Biochemist: We have a nanobody against a MoaD/ThiS family protein from Methanomethylovorans, with residues numbered sequentially along each chain.

The target is: MKTSRSENISSTVSLSISMEPSKKQQKRMFFRYGTRYEDVLRELGINQETVILLKDGELVPLDEVASSGNLSIKKITSQG

The starting design is: QVQLVESGGGLVQAGGSLRLSCAASGSIKNVRTKGWYRQAPGKERELVAAIGLLYAPIYADSVKGRFTISRDNAKNTVYLQMNSLKPEDTAVYYCNFMEVDPDDDEISEDDYWGKGTPVTVSS

The two are predicted to dock like this:
Amino acid sequence: MKTSRSENISSTVSLSISMEPSKKQQKRMFFRYGTRYEDVLRELGINQETVILLKDGELVPLDEVASSGNLSIKKITSQG
Amino acid sequence: QVQLVESGGGLVQAGGSLRLSCAASGSIKNVRTKGWYRQAPGKERELVAAIGLLYAPIYADSVKGRFTISRDNAKNTVYLQMNSLKPEDTAVYYCNFMEVDPDDDEISEDDYWGKGTPVTVSS
């Protein structure tokens, strides 16, 4: 018997997004499959030059295609 | 305090159509996405459709081709046209406006949610 799992190949990506250093809230946002992390930041209005991204705890480049999971946006604060 | 008010729900036979509206009582700064969600009894709330600044609308796979989200930014309103309705579309439908302040060290803690509009699709 052939079992199809095509329903697990979604046309949307679900990201649970939090910003560090504040961890008061995660927001669940949805994006079209194929969206890159830089596009996620642009939709949020966040200047990509001011942040780094951790996807499920691992650093990811801005031009990588997003996958579902937890996205932590860490502000880069310059301390003189 | 801004409130979201849904309208247009009701009872409809399978194969029918409904048009939902969601209006905000005032302007909300920094709204990034607007969406429709639904929750059937005993089930978790699920995305139906969303529209953002950058993307063409996105839809749950279960409603693609049947539902259309649209917006009127001048009226602070989002719509959901629901065609070819099925009994499994029966749920309470909620609209959501998501605020994100890009200059804050945190994503806003409060989304704006409507109180919901029930939709019942009979066979």
């Amino acid at each position: 018997m052939k079992t199809s799992r095509s329903e697990n190949i979604s046309s949307t990506v679900s990201l649970s997004i939090s910003m560090e250093p504040s961890k008061k809230q995660q927001k669940r946002m949805f994006f079209r499959y194929g969206t890159r992390y830089e596009d996620v930041l642009r939709e949020l209005g966040i200047n990509q030059e001011t942040v780094i991204l951790l996807k499920d705890g691992e650093l990811v480049p801005l031009d990588e295609v997003a996958s579902s999971g937890n996205l932590s946006i860490k502000k880069i604060t310059s301390q003189g | 305090q801004v409130q979201l008010v849904e309208s247009g729900g009701g009872l409809v036979q399978a194969g029918g159509s409904l048009r939902l509206s969601c209006a905000a009582s005032g302007s909300i700064k920094n709204v990034r996405t607007k969406g429709w969600y639904r929750q059937a009894p005993g089930k978790e709330r699920e995305l139906v459709a969303a529209i953002g600044l950058l993307y063409a609308p996105i839809y749950a796979d279960s409603v693609k081709g049947r539902f259309t989200i649209s917006r009127d930014n001048a009226k602070n309103t989002v719509y959901l046209q629901m065609n070819s309705l099925k009994p499994e579309d029966t749920a309470v439908y909620y609209c959501n406006f998501m605020e994100v302040d890009p200059d804050d060290d945190e994503i806003s803690e409060d989304d704006y949610w409507g109180k919901g509009t029930p939709v019942t699709v009979s066979s």

How does it sit?

Structural biologist: These structures and outcomes are all computed, with no binding measurements behind them. Framework Y37 and L47 rest on target F30, and CDR2 I58 lies against target T12, F30, F31 and R32. The backbones of binder L53 and L54 hydrogen-bond to E43 in a target helix. CDR3 spreads over target I17, M19, K27, M29 and L44, with salt bridges to target K27 and K75. This design is our first reference.

Biochemist: What does the first trial, D105S in CDR3, do?

Structural biologist: Predicted affinity holds steady. Serine replaces the salt bridge to target K75 with a hydrogen bond and some packing, so a negative charge seems dispensable here. The mutation is not kept.

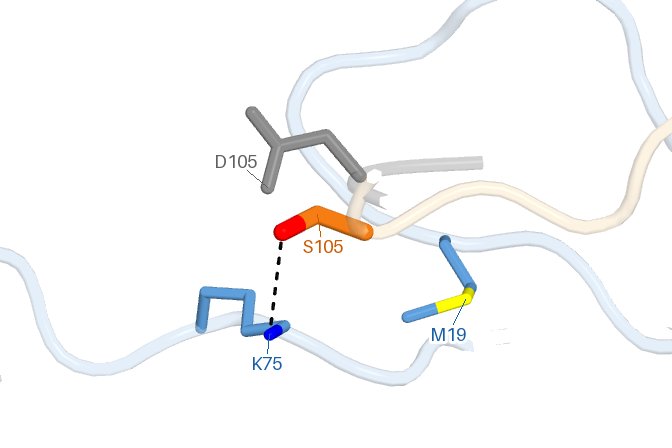
D105S near target M19 and K75, with the old side chain gray, the new one orange and target residues blue. The close-ups each come from a single predicted structure, whose polar contacts are dashed; the description keeps to bonds found in a majority of the models.

Biochemist: And G52T/Y55W/P102V?

Structural biologist: It comes out behind in the prediction. The reference has Y55 against target F31 and D39, G52 grazing target E43, and P102 on target G45. The variant cannot be placed reliably, so crowding by the larger CDR2 residues is only a guess.

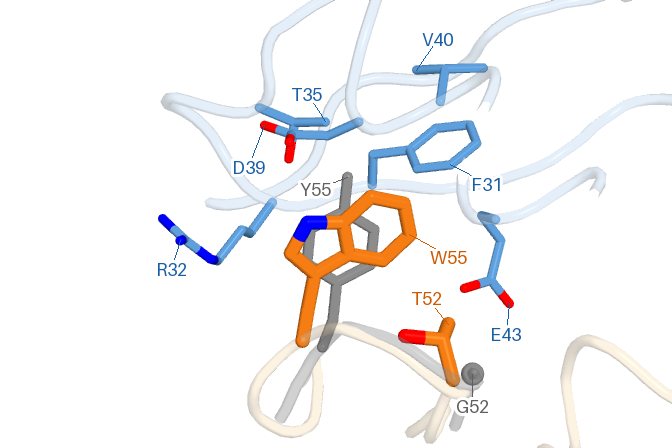
Y55W and G52T with target F31, D39 and E43.

Biochemist: What about L53I/Y55H/S108H?

Structural biologist: Predicted affinity falls sharply. Binder L53 and S108 normally make backbone hydrogen bonds to target E43 and K27, while Y55 supplies aromatic packing. With no dependable model of the new complex, I cannot say which is disturbed.

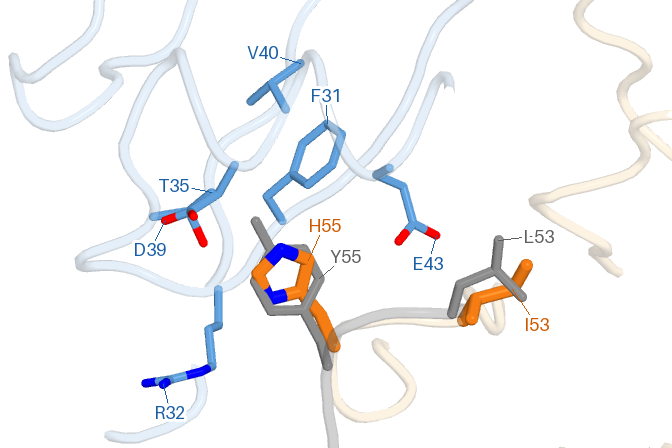
Y55H and L53I with target F31, D39 and E43.

Biochemist: How does Y59H/S108F/D110L fare?

Structural biologist: It is about level in the prediction and is set aside. F108 gives up the backbone bond to target K27 and packs against target I17, K27, M29 and L44. But binder I107 loses target I17 and K27, so the ring may simply displace its neighbour. H59 and L110 contribute little contact, like the residues they replace.

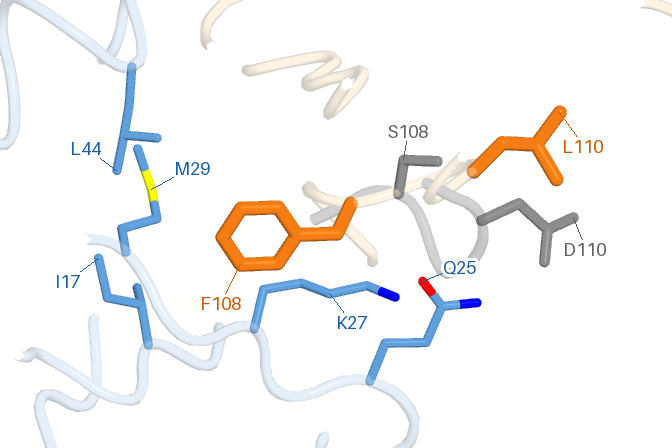
S108F and D110L with target I17, K27, M29 and L44.

Biochemist: Next is G52N/I58T/D105R.

Structural biologist: That lands far behind in the prediction, and its placement is uncertain. Threonine shrinks the hydrophobic side chain lying on target F30 and F31, arginine puts a positive charge where aspartate paired with target K75, and asparagine adds bulk near target E43. Any of these could hurt.

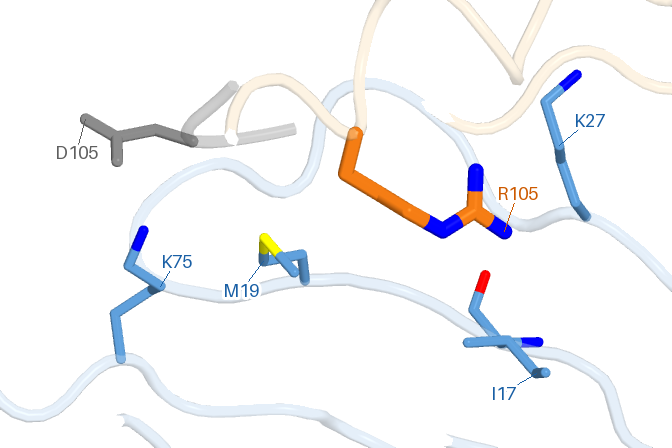
D105R with target M19 and K75, the variant laid onto the earlier design's pose.

Biochemist: What happens with A56G in CDR2?

Structural biologist: Predicted affinity is essentially unchanged. Alanine and glycine both just brush target R32, so the methyl group appears to matter little. The reference stays.

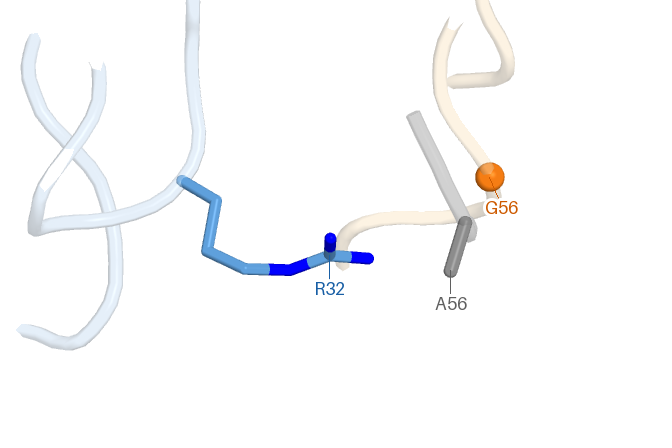
A56G beside target R32.

Biochemist: And D105K?

Structural biologist: Predicted affinity drops steeply. The salt-bridge partner of target K75 becomes another lysine, and no convincing complex emerges. Since neutral serine is tolerated, I infer repulsion between like charges, which would fit the arginine variant too.

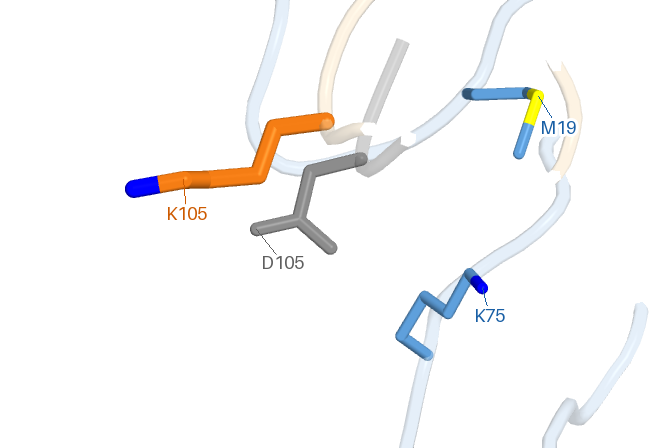
D105K near target M19 and K75.

Biochemist: What does E106S do?

Structural biologist: The prediction is about even, so it is not adopted. The glutamate's hydrogen bond to target S22 goes, and the shorter serine only skims target S22 and K24. Elsewhere, binder E99 gains a backbone bond to target K27 while binder P57 loses its bond to target R32.

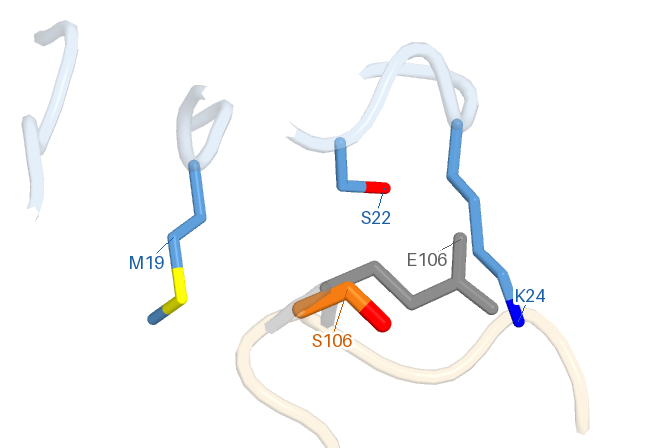
E106S with target M19, S22 and K24.

Biochemist: How about V100I/S108H/E109Y, all in CDR3?

Structural biologist: Predicted affinity stays much the same. The larger I100 adds target M29 to its contact with target L44, and Y109 lies on target K27 instead of K24 and Q25. However, H108 finds no lasting partner, binder I107 exchanges target I17 and K27 for I46, and the D105 salt bridge disappears. Gains and losses may cancel, and none of these mutations is kept.

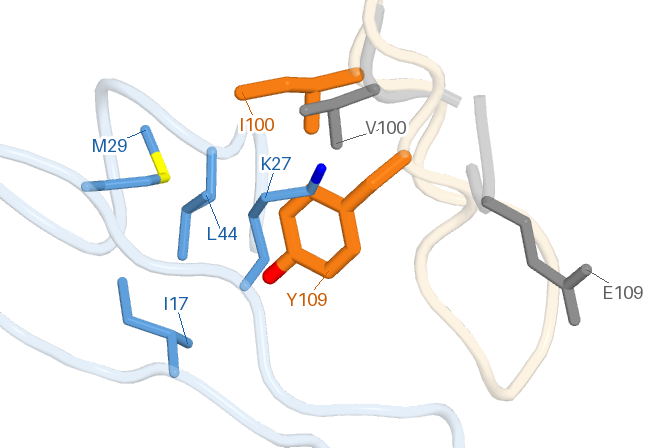
E109Y and V100I with target K27, M29 and L44, the old binder laid onto the new pose.

Biochemist: And R32K/P102Q/E109D?

Structural biologist: The prediction puts it far behind. In the reference, binder R32 in CDR1 rests on target L44, P102 on target G45, and E109 on target K24 and Q25. Every charge is preserved, yet the variant has no trustworthy placement, and the contacts do not explain why.

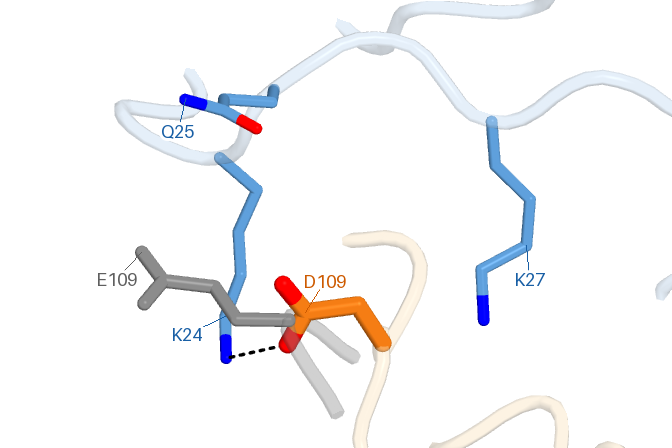
E109D with target K24, Q25 and K27.

Biochemist: What about E109L?

Structural biologist: Predicted affinity rises sharply. Where glutamate lay against the polar target loop at K24 and Q25, leucine packs on the strand residues I17, M19 and K27. Two greasy side chains and a lysine's hydrocarbon stem suit leucine, so hydrophobic burial is the likely reason. Binder I107 shifts from target I17 to I46, and binder T33 gains target M29 and E43. The gain comes despite losing the D105 salt bridge and P102's contact with target G45. This becomes the reference.

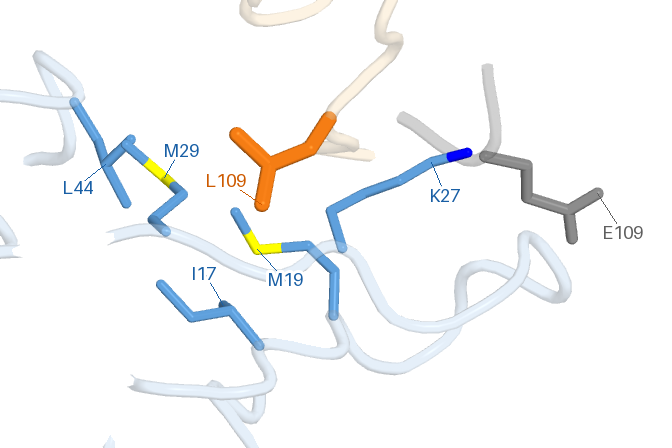
E109L with target I17, M19 and K27, the old binder laid onto the new pose.

Biochemist: From there, what does R32I/G52A/D110S do?

Structural biologist: It falls far behind in the prediction. Binder R32 now hydrogen-bonds to the target backbone at R42 and E43, which an isoleucine side chain cannot do, and I32 packs on target M29 instead of L44. S110 loses a salt bridge to target K24, and binder T33 loses its packing, while A52 remains marginal. The missing polar contacts are plausible causes, but they cannot be separated.

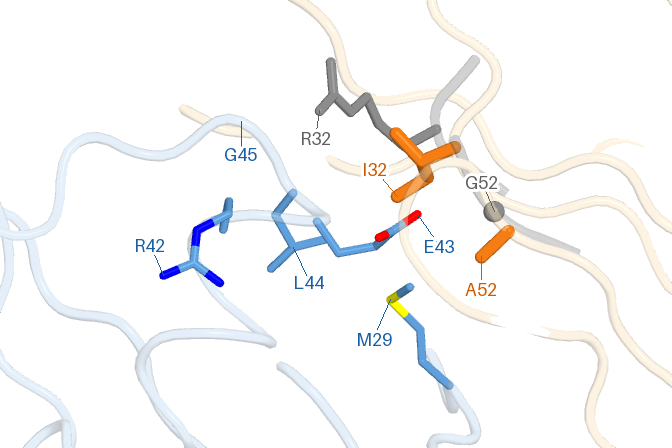
R32I and G52A with target M29, R42, E43 and L44.

Biochemist: Next comes T33S/L53R/I107L.

Structural biologist: That comes out ahead in the prediction and becomes the reference. R53 keeps the backbone bond to target E43, and L107 keeps target M19 and I46 while letting go of K75. S33 makes less contact than threonine did, and binder R32 gains a hydrogen bond to the backbone of target L44. Arginine might suit the acidic neighbourhood of target E43, but these contacts do not clearly account for the improvement.

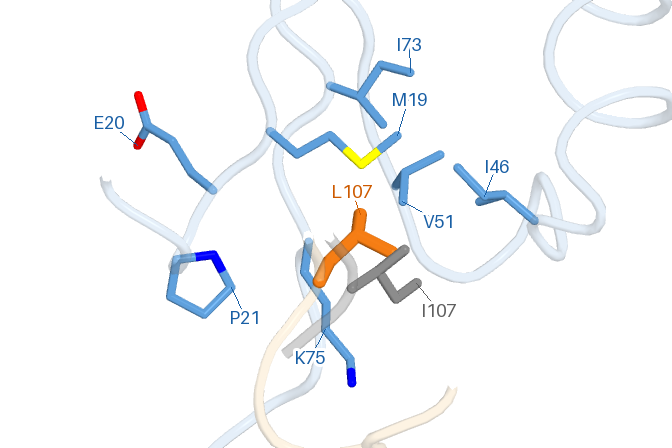
I107L with target M19, I46, I73 and K75.

Biochemist: And S108T?

Structural biologist: There is no real change in predicted affinity. Both residues lean on target K24, and the extra methyl finds no new partner. Serine stays.

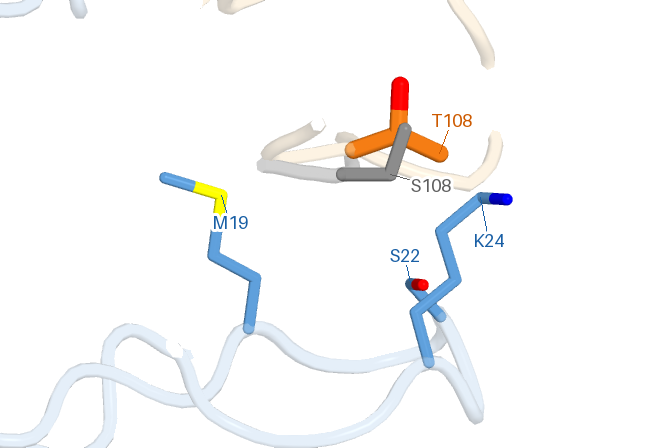
S108T with target M19, S22 and K24.

Biochemist: What of S33T/P57F/L109N?

Structural biologist: Predicted affinity falls a long way. The new arrangement is unclear, but asparagine puts a polar amide where leucine covered target I17, M19, K27 and M29. Replacing proline could also disturb its backbone bond to target R32. T33 was present in earlier references, so it is the weakest suspect.

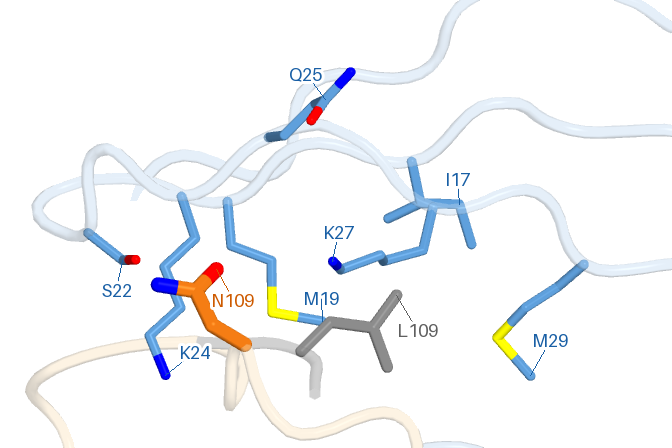
L109N with target I17, M19, K27 and M29, the variant laid onto the earlier design's pose.

Biochemist: How does R53H/Y55I/S108T do?

Structural biologist: It comes out behind in the prediction. H53 retains the backbone bond to target E43. I55 trades target D39 for F31 and adds a backbone bond to target E43, while binder R32 loses its bond to target L44. S108T alone is neutral and still rests on target K24, which points toward the CDR2 pair without singling out either.

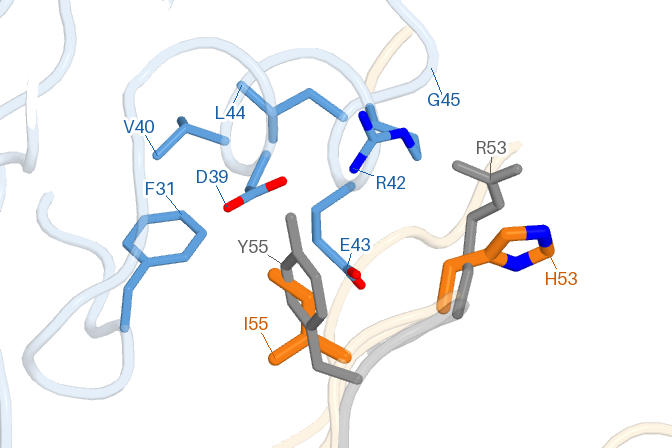
Y55I and R53H with target F31, D39, R42 and E43.

Biochemist: And R32T/A56N/P102D?

Structural biologist: Predicted affinity rises, making this the reference. T32 still packs on target L44, and its hydrogen bond goes to the backbone of target E43 instead of L44. Unlike isoleucine, threonine has a hydroxyl for that job. D102 forms a salt bridge with target K75, where proline had no stable contact, and N56 only brushes target R32. Binder R53 also gains packing on target E43, and L107 on target I73. The salt bridge is an appealing explanation, but the mutations share the credit.

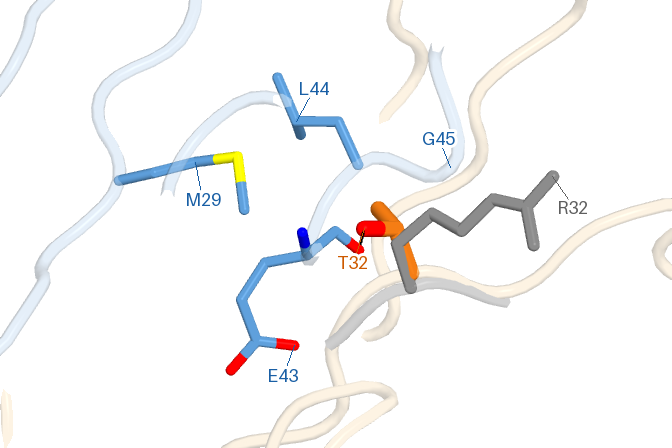
R32T with target M29, E43, L44 and G45.

Biochemist: Which design is best overall?

Structural biologist: That one, carrying R32T/T33S/L53R/A56N/P102D/I107L/E109L. It is far ahead of the start in the prediction, with a confidently modelled interface.

Its sequence is: QVQLVESGGGLVQAGGSLRLSCAASGSIKNVTSKGWYRQAPGKERELVAAIGRLYNPIYADSVKGRFTISRDNAKNTVYLQMNSLKPEDTAVYYCNFMEVDDDDDELSLDDYWGKGTPVTVSS

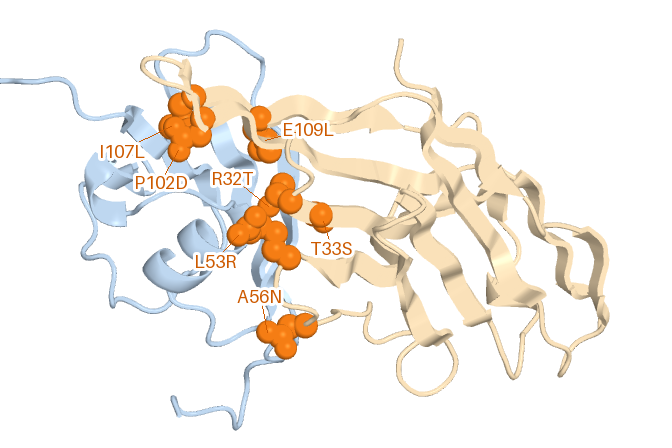
The whole final complex, target pale blue and binder pale orange, with side chains that differ from the start as orange spheres.

Biochemist: So what does this target want from a binder?

Structural biologist: The predictions favor hydrophobic cover of its strands. The clearest case is leucine at binder 109, on target I17, M19, K27 and M29. Beside it, L107 covers target M19, I46, I73 and K75, with M98 and V100 extending the nonpolar surface. Binder Y37, L47 and I58 surround target F30 from start to finish, though none is tested alone.

Around the target helix at R42 to L44, the favored design uses hydrogen bonds, from a side chain at binder 32 and the backbones of 53 and 54, with R53 also reaching the backbone of target R42. Acidic residues at binder 102 and 110 pair with target K75 and K24.

The firmest predicted warning is against a positive charge at binder 105. Polar residues at 109, larger residues at 52 and replacements for Y55 also look risky, although the evidence against the last two comes only from combined mutations. Small changes at binder 56, 106 and 108 make little predicted difference, and an added contact may count for little if a neighbour loses its own.